# Reading a minibinder's interface with a PE domain-containing protein

The target is a PE domain-containing protein from Pseudonocardia, possibly just one domain of it, and the binder is a helical minibinder of 90 residues.

Target sequence: MEIEGLRTGLTASVEGMQINRDNVLQVRAVIIGEVKRLQETLRWSRLLKADRCGGDPVSADAAAAFTERAQALIDYFFLYVDDLQRIADSLKDSATAYGFTDLQIADSLAGR

Starting design: SAHEEVEKIFEEFKREVFENDLSLEEIIKKHKELEEKVKKVMKENGVSEKDIEELEYLKKQAMEPLKSGNESGYRYAIEMLPPLTFILLA

In silico complex, binder last:
């Protein structure tokens, strides 16, 4: 199951990039911005958080086709957000290895 | 916003379907109206045809519990449609 709008996906673009000292903070900032945008969607989707956190499938037998397909779409969305977060964390580690301080890394997001 | 518009569309749909004593045929008509309204918002906001078709499939599957007399299964499916729509609008 894929969401086409997410499939064109920032993750694929970043994984193909040459990351270096000159772009690491900017690339990370773009990814963090996307995560925040997608997390705003999660606020509108309170029921999705309840279902992800282990809601009991009360009507699974009667609506099994719907539930299976709906859950696959939800799982895909959360996996995509998790992948972006993982990449942002990796870029933070790279920035530290390049010699940026925690303050410089935090400040890279302040003007966005 | 698109999210607010979709929320209003679904709230009106739920009110009409759950607060009235509609026949199955009347509910099917309300589902068609819902599909047209939501599809319009999705197209206006650049959602791909593939993602719109995914939501249309989900809406059809949501009606299956109702056709077999499972009102609680139907209510669950209908409550899930707005969050799924919000994901596709993302």
């Amino acid at each position: 199951m894929e969401i086409e709008g997410l499939r064109t996906g920032l993750t694929a673009s970043v994984e193909g990039m040459q990351i270096n000292r000159d772009n690491v903070l900017q690339v990370r900032a773009v990814i963090i911005g996307e995560v925040k945008r997608l997390q705003e969607t999660l606020r509108w989707s309170r029921l999705l958080k309840a279902d992800r956190c282990g809601g009991d499938p009360v009507s699974a037998d009667a609506a099994a086709a719907f539930t299976e397909r709906a859950q696959a779409l939800i799982d895909y969305f959360f996996l995509y957000v998790d992948d972006l977060q993982r990449i942002a964390d990796s870029l933070k580690d790279s920035a530290t290895a390049y010699g940026f301080t925690d303050l410089q890394i935090a400040d890279s997001l302040a003007g966005r | 916003s698109a999210h607010e518009e979709v929320e209003k569309i679904f709230e009106e749909f739920k009110r009409e379907v759950f607060e009235n004593d509609l026949s199955l045929e009347e509910i099917i008509k309300k589902h068609k109206e819902l599909e047209e309204k939501v599809k319009k918002v999705m197209k206006e906001n650049g959602v791909s045809e593939k993602d719109i078709e995914e939501l249309e499939y989900l809406k059809k599957q949501a009606m299956e519990p109702l056709k077999s007399g499972n009102e609680s299964g139907y209510r669950y499916a209908i409550e899930m449609l707005p969050p799924l729509t919000f994901i596709l609008l993302a």

Nothing here is measured in an experiment: structures and binding effects alike are computational predictions.

The starting design meets the target mainly through helices 3 and 4. Binder residues L58, Q61, A62, A77, M80 and L81 gather around the target's F66, while L84, I87 and L88 cover a nonpolar stretch formed by its I3, A70, L73, I74 and F77. Binder E54 makes a salt bridge with target R69, and binder S48 and D51 hydrogen-bond near the target's N-terminus.

Each round makes substitutions in the baseline, the best design so far, and compares the result with it.

## The rim near the target's W44 and A63

How would E7F change the interaction with the target?

Prediction: It would weaken it. Binder E7, in helix 1, only grazes target W44. Phenylalanine might seem a natural partner for tryptophan, but the variant cannot be placed on the target with confidence. This peripheral site may suit a charged, well-solvated side chain better, though so slight a contact explains little. The starting design remains the baseline.

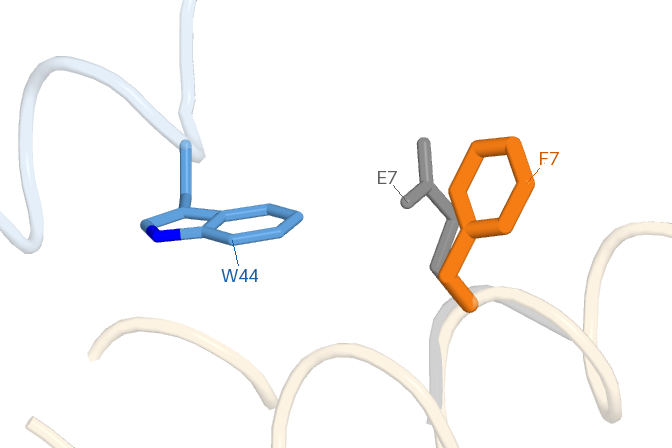
E7F near target W44, laid onto the earlier design's pose, with the old side chain gray, the new one orange and target residues blue. Here and below, any dashes link polar atoms that lie close in one sampled model; a bond that most other predictions lack is treated as absent in the text.

What does H3Y/E79D/P82Y do to the interaction with the target?

Prediction: It tightens the interaction. In helix 1, H3 only brushes the target's T41 and W44, whereas Y3 packs against both and hydrogen-bonds to T41. In helix 4, position 79 trades a faint contact with target L47 for one with C53, and Y82 just reaches target W44 and S45, where proline had no steady partner. Nearby contacts rearrange too, with binder I87 gaining target L47 and binder P83 losing L48.

Tyrosine's ring and hydroxyl look well matched to a tryptophan beside a threonine, but the credit cannot be divided among the substitutions. All three enter the baseline.

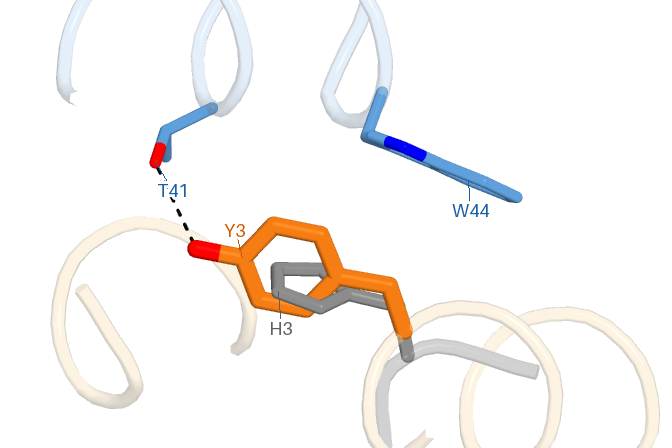
H3Y beside target T41 and W44.

What is the expected affinity change for the P65I variant?

Prediction: An increase. Binder P65, in helix 3, scarcely meets target A63, while isoleucine rests against the target's A62, A63 and F66. The small alanines leave room for a larger nonpolar group, which probably extends the buried patch around F66. Removing a proline may also steady the helix. P65I is carried forward.

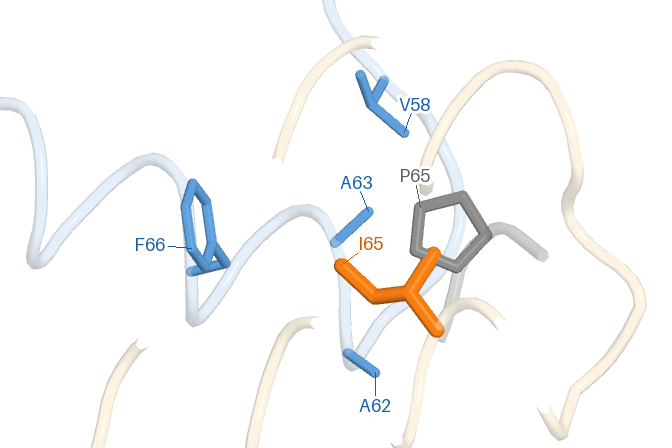
P65I with target V58, A62, A63 and F66.

## Helix 3, helix 4 and the C-terminus

Could E54N/D79P/I87L cost the binder some of its grip on the target?

Prediction: Yes, the grip loosens greatly. In the baseline, E54 pairs with target R69, D79 has no stable partner, and I87 lies against the target's L47, I74 and F77. The variant has no reliable binding pose. It removes a charge, puts a proline into helix 4 and reshapes a packed side chain, and this round cannot separate those effects. The baseline stands.

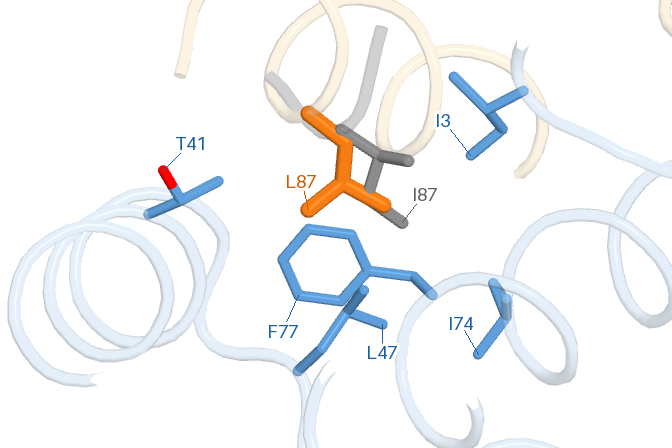
I87L laid onto the earlier design's pose, with target I3, T41, L47, I74 and F77.

Is the effect of A90I on affinity positive, negative, or null?

Prediction: Strongly negative. A90, the binder's last residue, sits in a loop against target T41. With isoleucine there, no convincing complex emerges. A plausible reading is that the space fits a methyl group but not a bulky branched chain. Alanine stays.

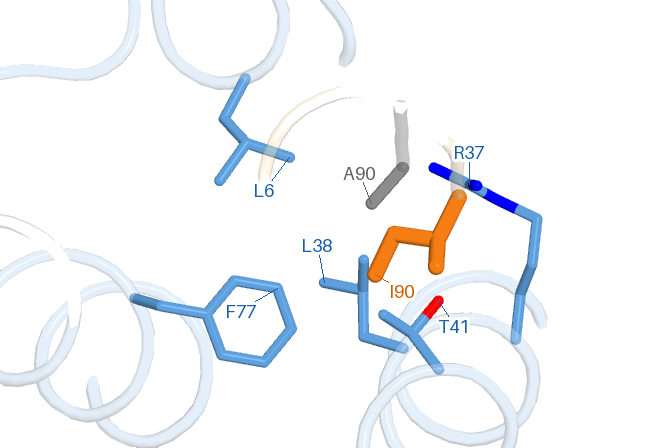
A90I laid onto the earlier design's pose, with target L6, R37, L38, T41 and F77.

In short, what is the expected effect of E54N alone on binding?

Prediction: It should diminish binding sharply. Binder E54, in helix 3, lies against the target's M1 and L73 and forms the salt bridge with R69. Asparagine is shorter and neutral, and the modelled pose becomes uncertain, probably because the charge pair is gone. This substitution could by itself account for the result of E54N/D79P/I87L, so that round says little about the other two. E54 is kept.

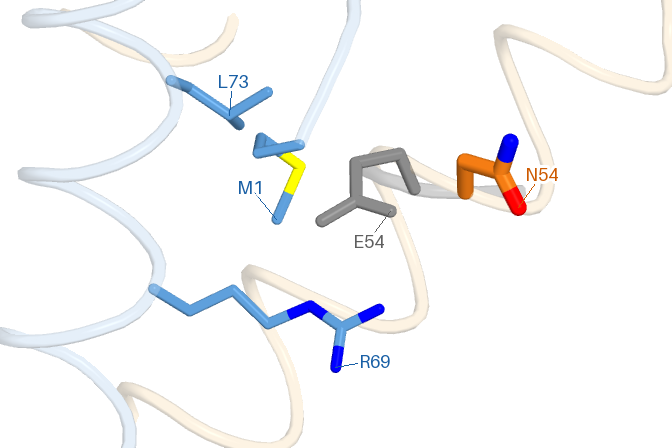
E54N laid onto the earlier design's pose, with target M1, R69 and L73.

How would S72E change the interaction with the target?

Prediction: It likely wouldn't change it. Neither serine nor glutamate at this helix 4 position makes a lasting contact with the target, so the added charge presumably just meets solvent. The baseline keeps serine.

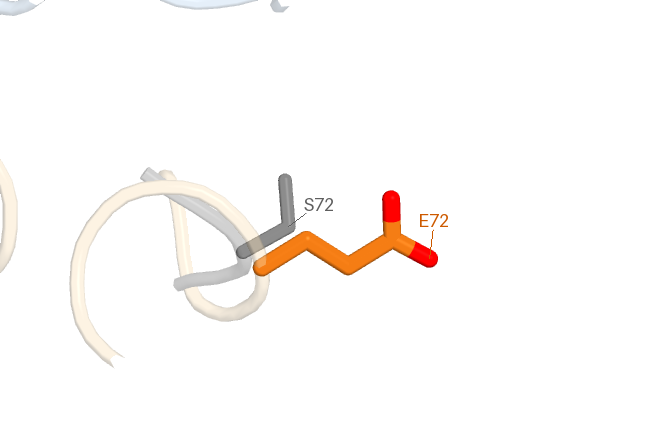
S72E, with no target residue close enough to be drawn.

What does A77D do to the interaction with the target?

Prediction: It loosens the interaction severely. Binder A77, in helix 4, sits against the ring of target F66, and the aspartate variant finds no dependable pose. Burying a carboxylate means stripping away its water, a cost that a nonpolar neighbor is unlikely to repay. A77D is dropped.

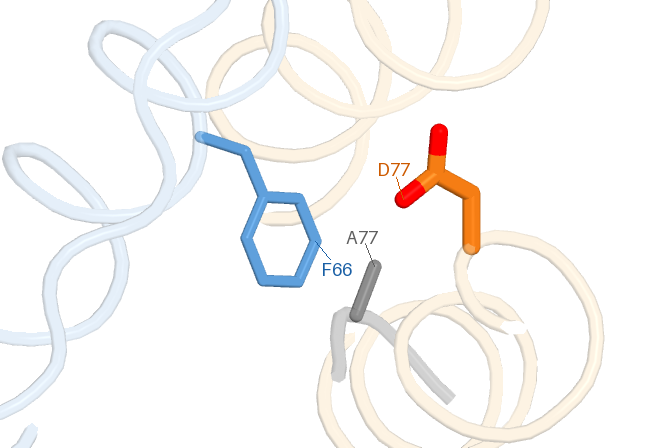
A77D laid onto the earlier design's pose, beside target F66.

What is the expected affinity change for the F86I variant?

Prediction: An increase. Binder F86, late in helix 4, contacts the target's W44 and S45. Isoleucine keeps both and adds T41. Binder Y82 also settles against target S45 and hydrogen-bonds to the backbone of W44, although binder I87 loses target L47. The more compact side chain may let this part of the helix seat more closely. F86I joins the baseline.

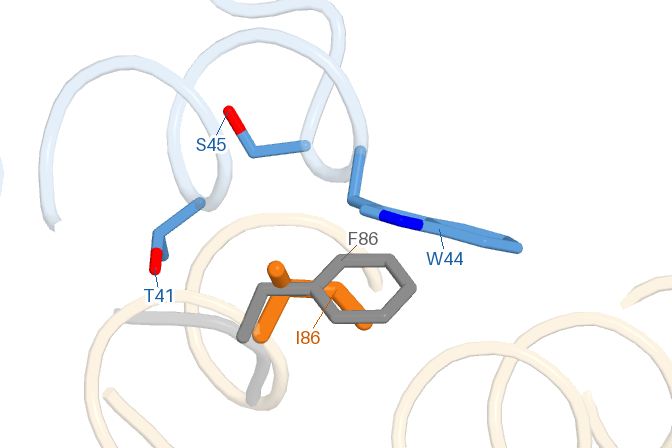
F86I with target T41, W44 and S45.

## Around the target's F66 and I3

Could L58A cost the binder some of its grip on the target?

Prediction: Yes, much of it. Binder L58, in helix 3, packs against the target's F66 and R69. With alanine, the binder can no longer be positioned confidently. The likely cause is a hollow beside F66, where leucine supplied nonpolar bulk. Leucine is retained.

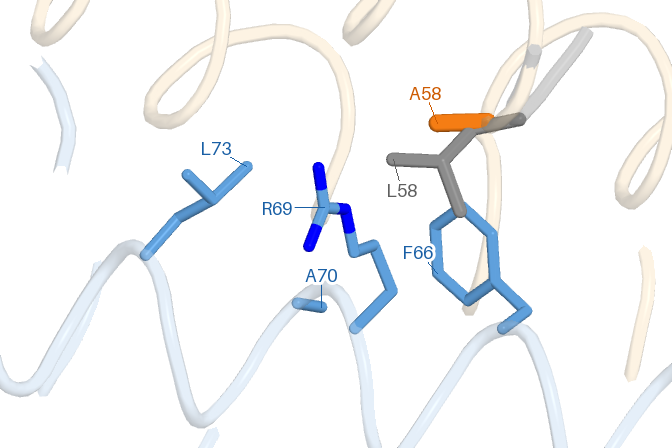
L58A with target F66, R69, A70 and L73.

Is the effect of M80V on affinity positive, negative, or null?

Prediction: Negative, by a wide margin. Both methionine and valine at this helix 4 position touch target F66, but with valine the whole binder shifts. Its Y3 loses the target's T41 and W44, hydrogen bond included, and moves to R37, while its A90 picks up target L38. Methionine's long, flexible chain may set a spacing that short, branched valine cannot hold. The baseline is unchanged.

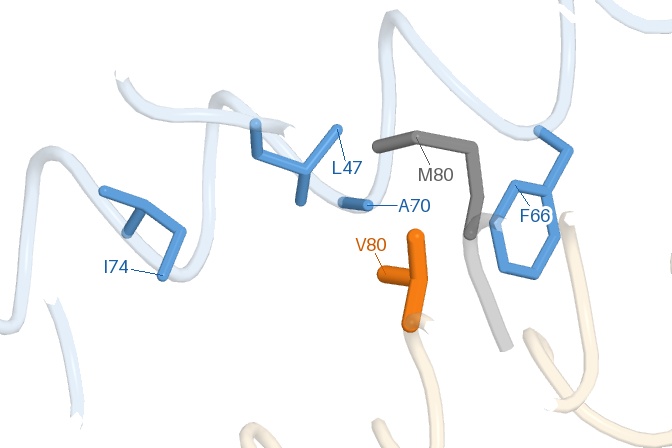
M80V with target L47, F66, A70 and I74.

Briefly, what is the expected effect of Q61L on binding?

Prediction: Essentially no effect. Binder Q61, in helix 3, lies on target F66, and leucine adds the target's A62 and A65. Meanwhile binder L58 loses target R69 and binder I65 loses F66. The gains and losses may cancel, a reminder to look at a substitution's neighbors as well. Glutamine stays.

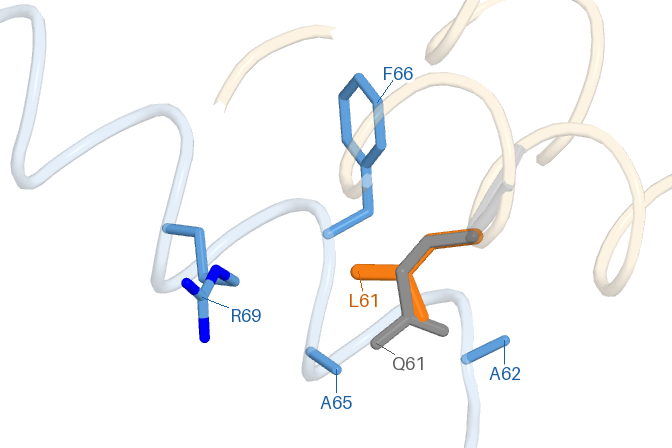
Q61L with target A62, A65, F66 and R69.

How would L88R change the interaction with the target?

Prediction: It would weaken it greatly. Binder L88, near the end of helix 4, makes a hydrophobic contact with target I3. The arginine variant yields no trustworthy pose, probably because a long, charged side chain is a poor cover for isoleucine. L88R is set aside.

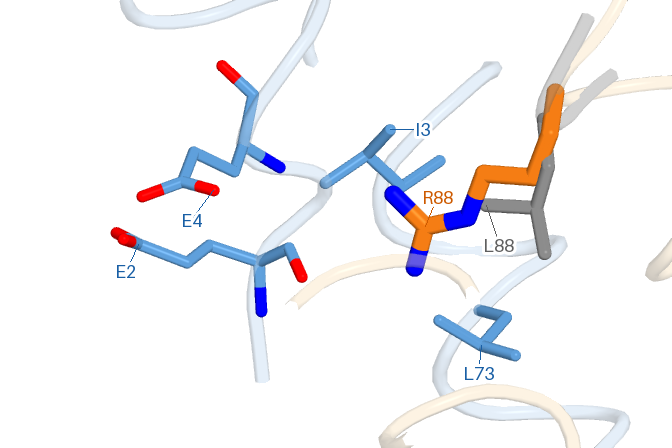
L88R laid onto the earlier design's pose, with target E2, I3, E4 and L73.

What does L58E/L81Y/I87L do to the interaction with the target?

Prediction: It loosens the interaction drastically. In the baseline, L58 and L81 both press on target F66, and I87 meets the target's I74 and F77. The variant has no well-defined place on the target. A charge at 58 is a reasonable suspect, since position 58 also does poorly with alanine, but the larger tyrosine and the reshaped side chain at 87 may contribute. None is carried forward.

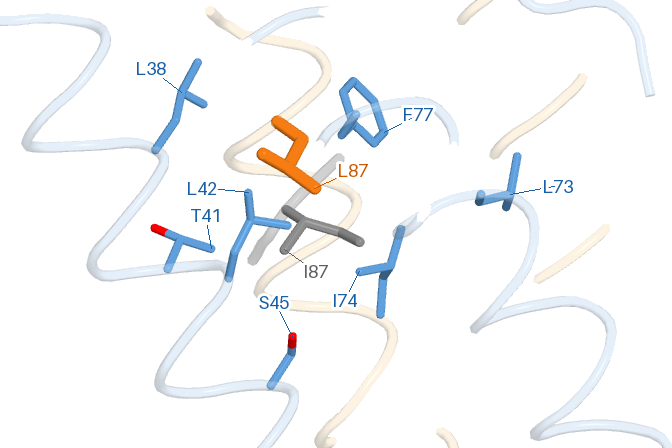
I87L with target L38, T41, L42, S45, L73, I74 and F77.

## The flanks of the central patch

What is the expected affinity change for the E54L variant?

Prediction: A large decrease. Leucine touches the same target residues as glutamate, M1, R69 and L73, but cannot form the salt bridge. The binder moves, making new contacts through its Y76 and M80 while its Y3 leaves the target's T41 and W44. Together with E54N, this suggests that position 54 needs its negative charge, as neither a neutral polar nor a hydrophobic side chain replaces it. E54 remains.

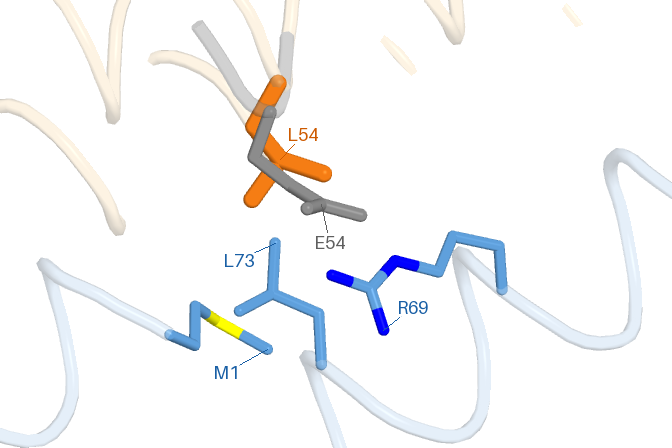
E54L with target M1, R69 and L73.

Could Y82P cost the binder some of its grip on the target?

Prediction: Yes, a great deal. Binder Y82 hydrogen-bonds to the backbone of target W44 and rests on S45. Restoring the original proline removes the ring and hydroxyl, and leaves the pose in doubt. This isolates one of the earlier trio of substitutions and suggests that the tyrosine matters, at least in the current baseline, which keeps it.

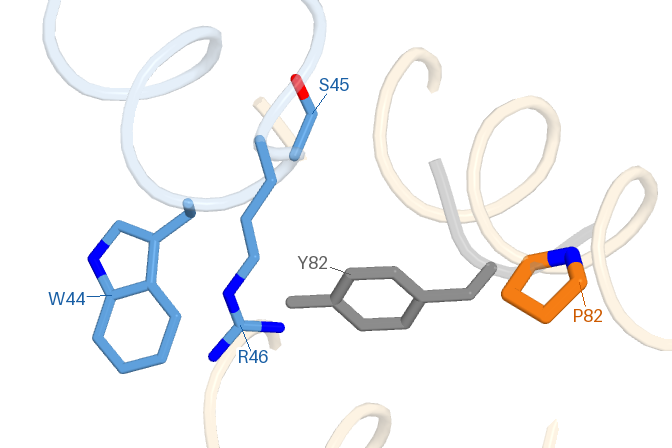
Y82P laid onto the earlier design's pose, with target W44, S45 and R46.

Is the effect of S48A/I65M/L88V on affinity positive, negative, or null?

Prediction: Strongly negative. In the loop before helix 3, alanine gives up the hydrogen bond from S48 to target E4. Methionine at 65 keeps isoleucine's partners, the target's A62, A63 and F66, while valine at 88 no longer reaches target I3. The binder shifts, and its Y3 again leaves target T41 and W44. The lost contacts near the target's N-terminus are plausible causes, but no substitution is isolated. The baseline holds.

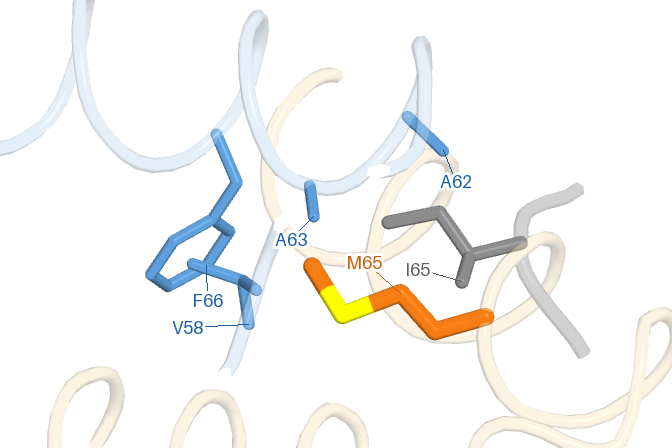
I65M with target V58, A62, A63 and F66.

What is the expected effect of I87F on binding?

Prediction: It should diminish binding. Binder I87 fits against the target's I74 and F77. Phenylalanine keeps F77 but exchanges I74 for T41 and L42 as the binder repositions. Binder D51 gains a salt bridge with target R7, yet binder Y3 loses its hold on T41 and W44. The ring may be too large for this site in the original arrangement. Isoleucine is kept.

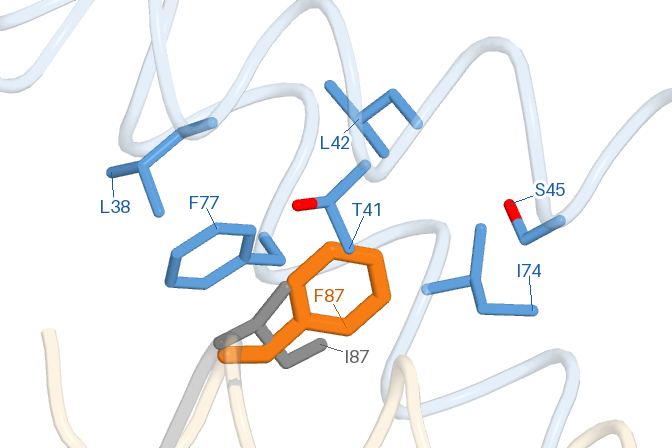
I87F with target L38, T41, L42, S45, I74 and F77, the old binder laid onto the new pose.

## The whole interface

The best design carries H3Y/P65I/E79D/P82Y/F86I. It is predicted to bind far better than the starting design, and its interface is modelled with confidence.

Final design: SAYEEVEKIFEEFKREVFENDLSLEEIIKKHKELEEKVKKVMKENGVSEKDIEELEYLKKQAMEILKSGNESGYRYAIDMLYPLTIILLA

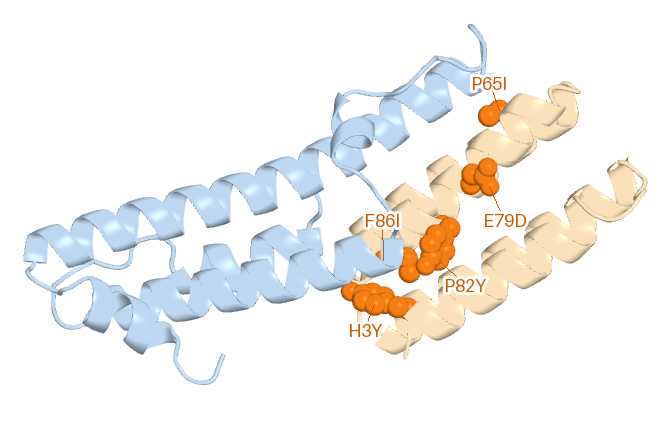
The final complex, with the target pale blue, the binder pale orange and side chains that differ from the start as orange spheres.

What does this target want from a binder? Around its F66, the predictions favor close nonpolar packing: leucine at binder position 58, isoleucine at 65, alanine at 77 and methionine at 80, with either glutamine or leucine at 61. They favor glutamate at 54 to pair with target R69, isoleucine at 87 against target I74 and F77, and leucine at 88 against target I3.

Along the target's T41, W44 and S45, they favor tyrosine at binder position 82, compact isoleucine at 86 and small alanine at 90. Tyrosine at 3 also sits well there, though it is never tested alone. Glutamate is preferred to phenylalanine at 7, and in the final model it pairs with target R46.

The predictions argue against neutralizing position 54, putting charge on the nonpolar contacts at 77 and 88, shortening 58 or 80, returning proline to 82, and adding bulk at 87 or 90. They favor side chains that fill the available space while leaving the rest of the binder seated as it is.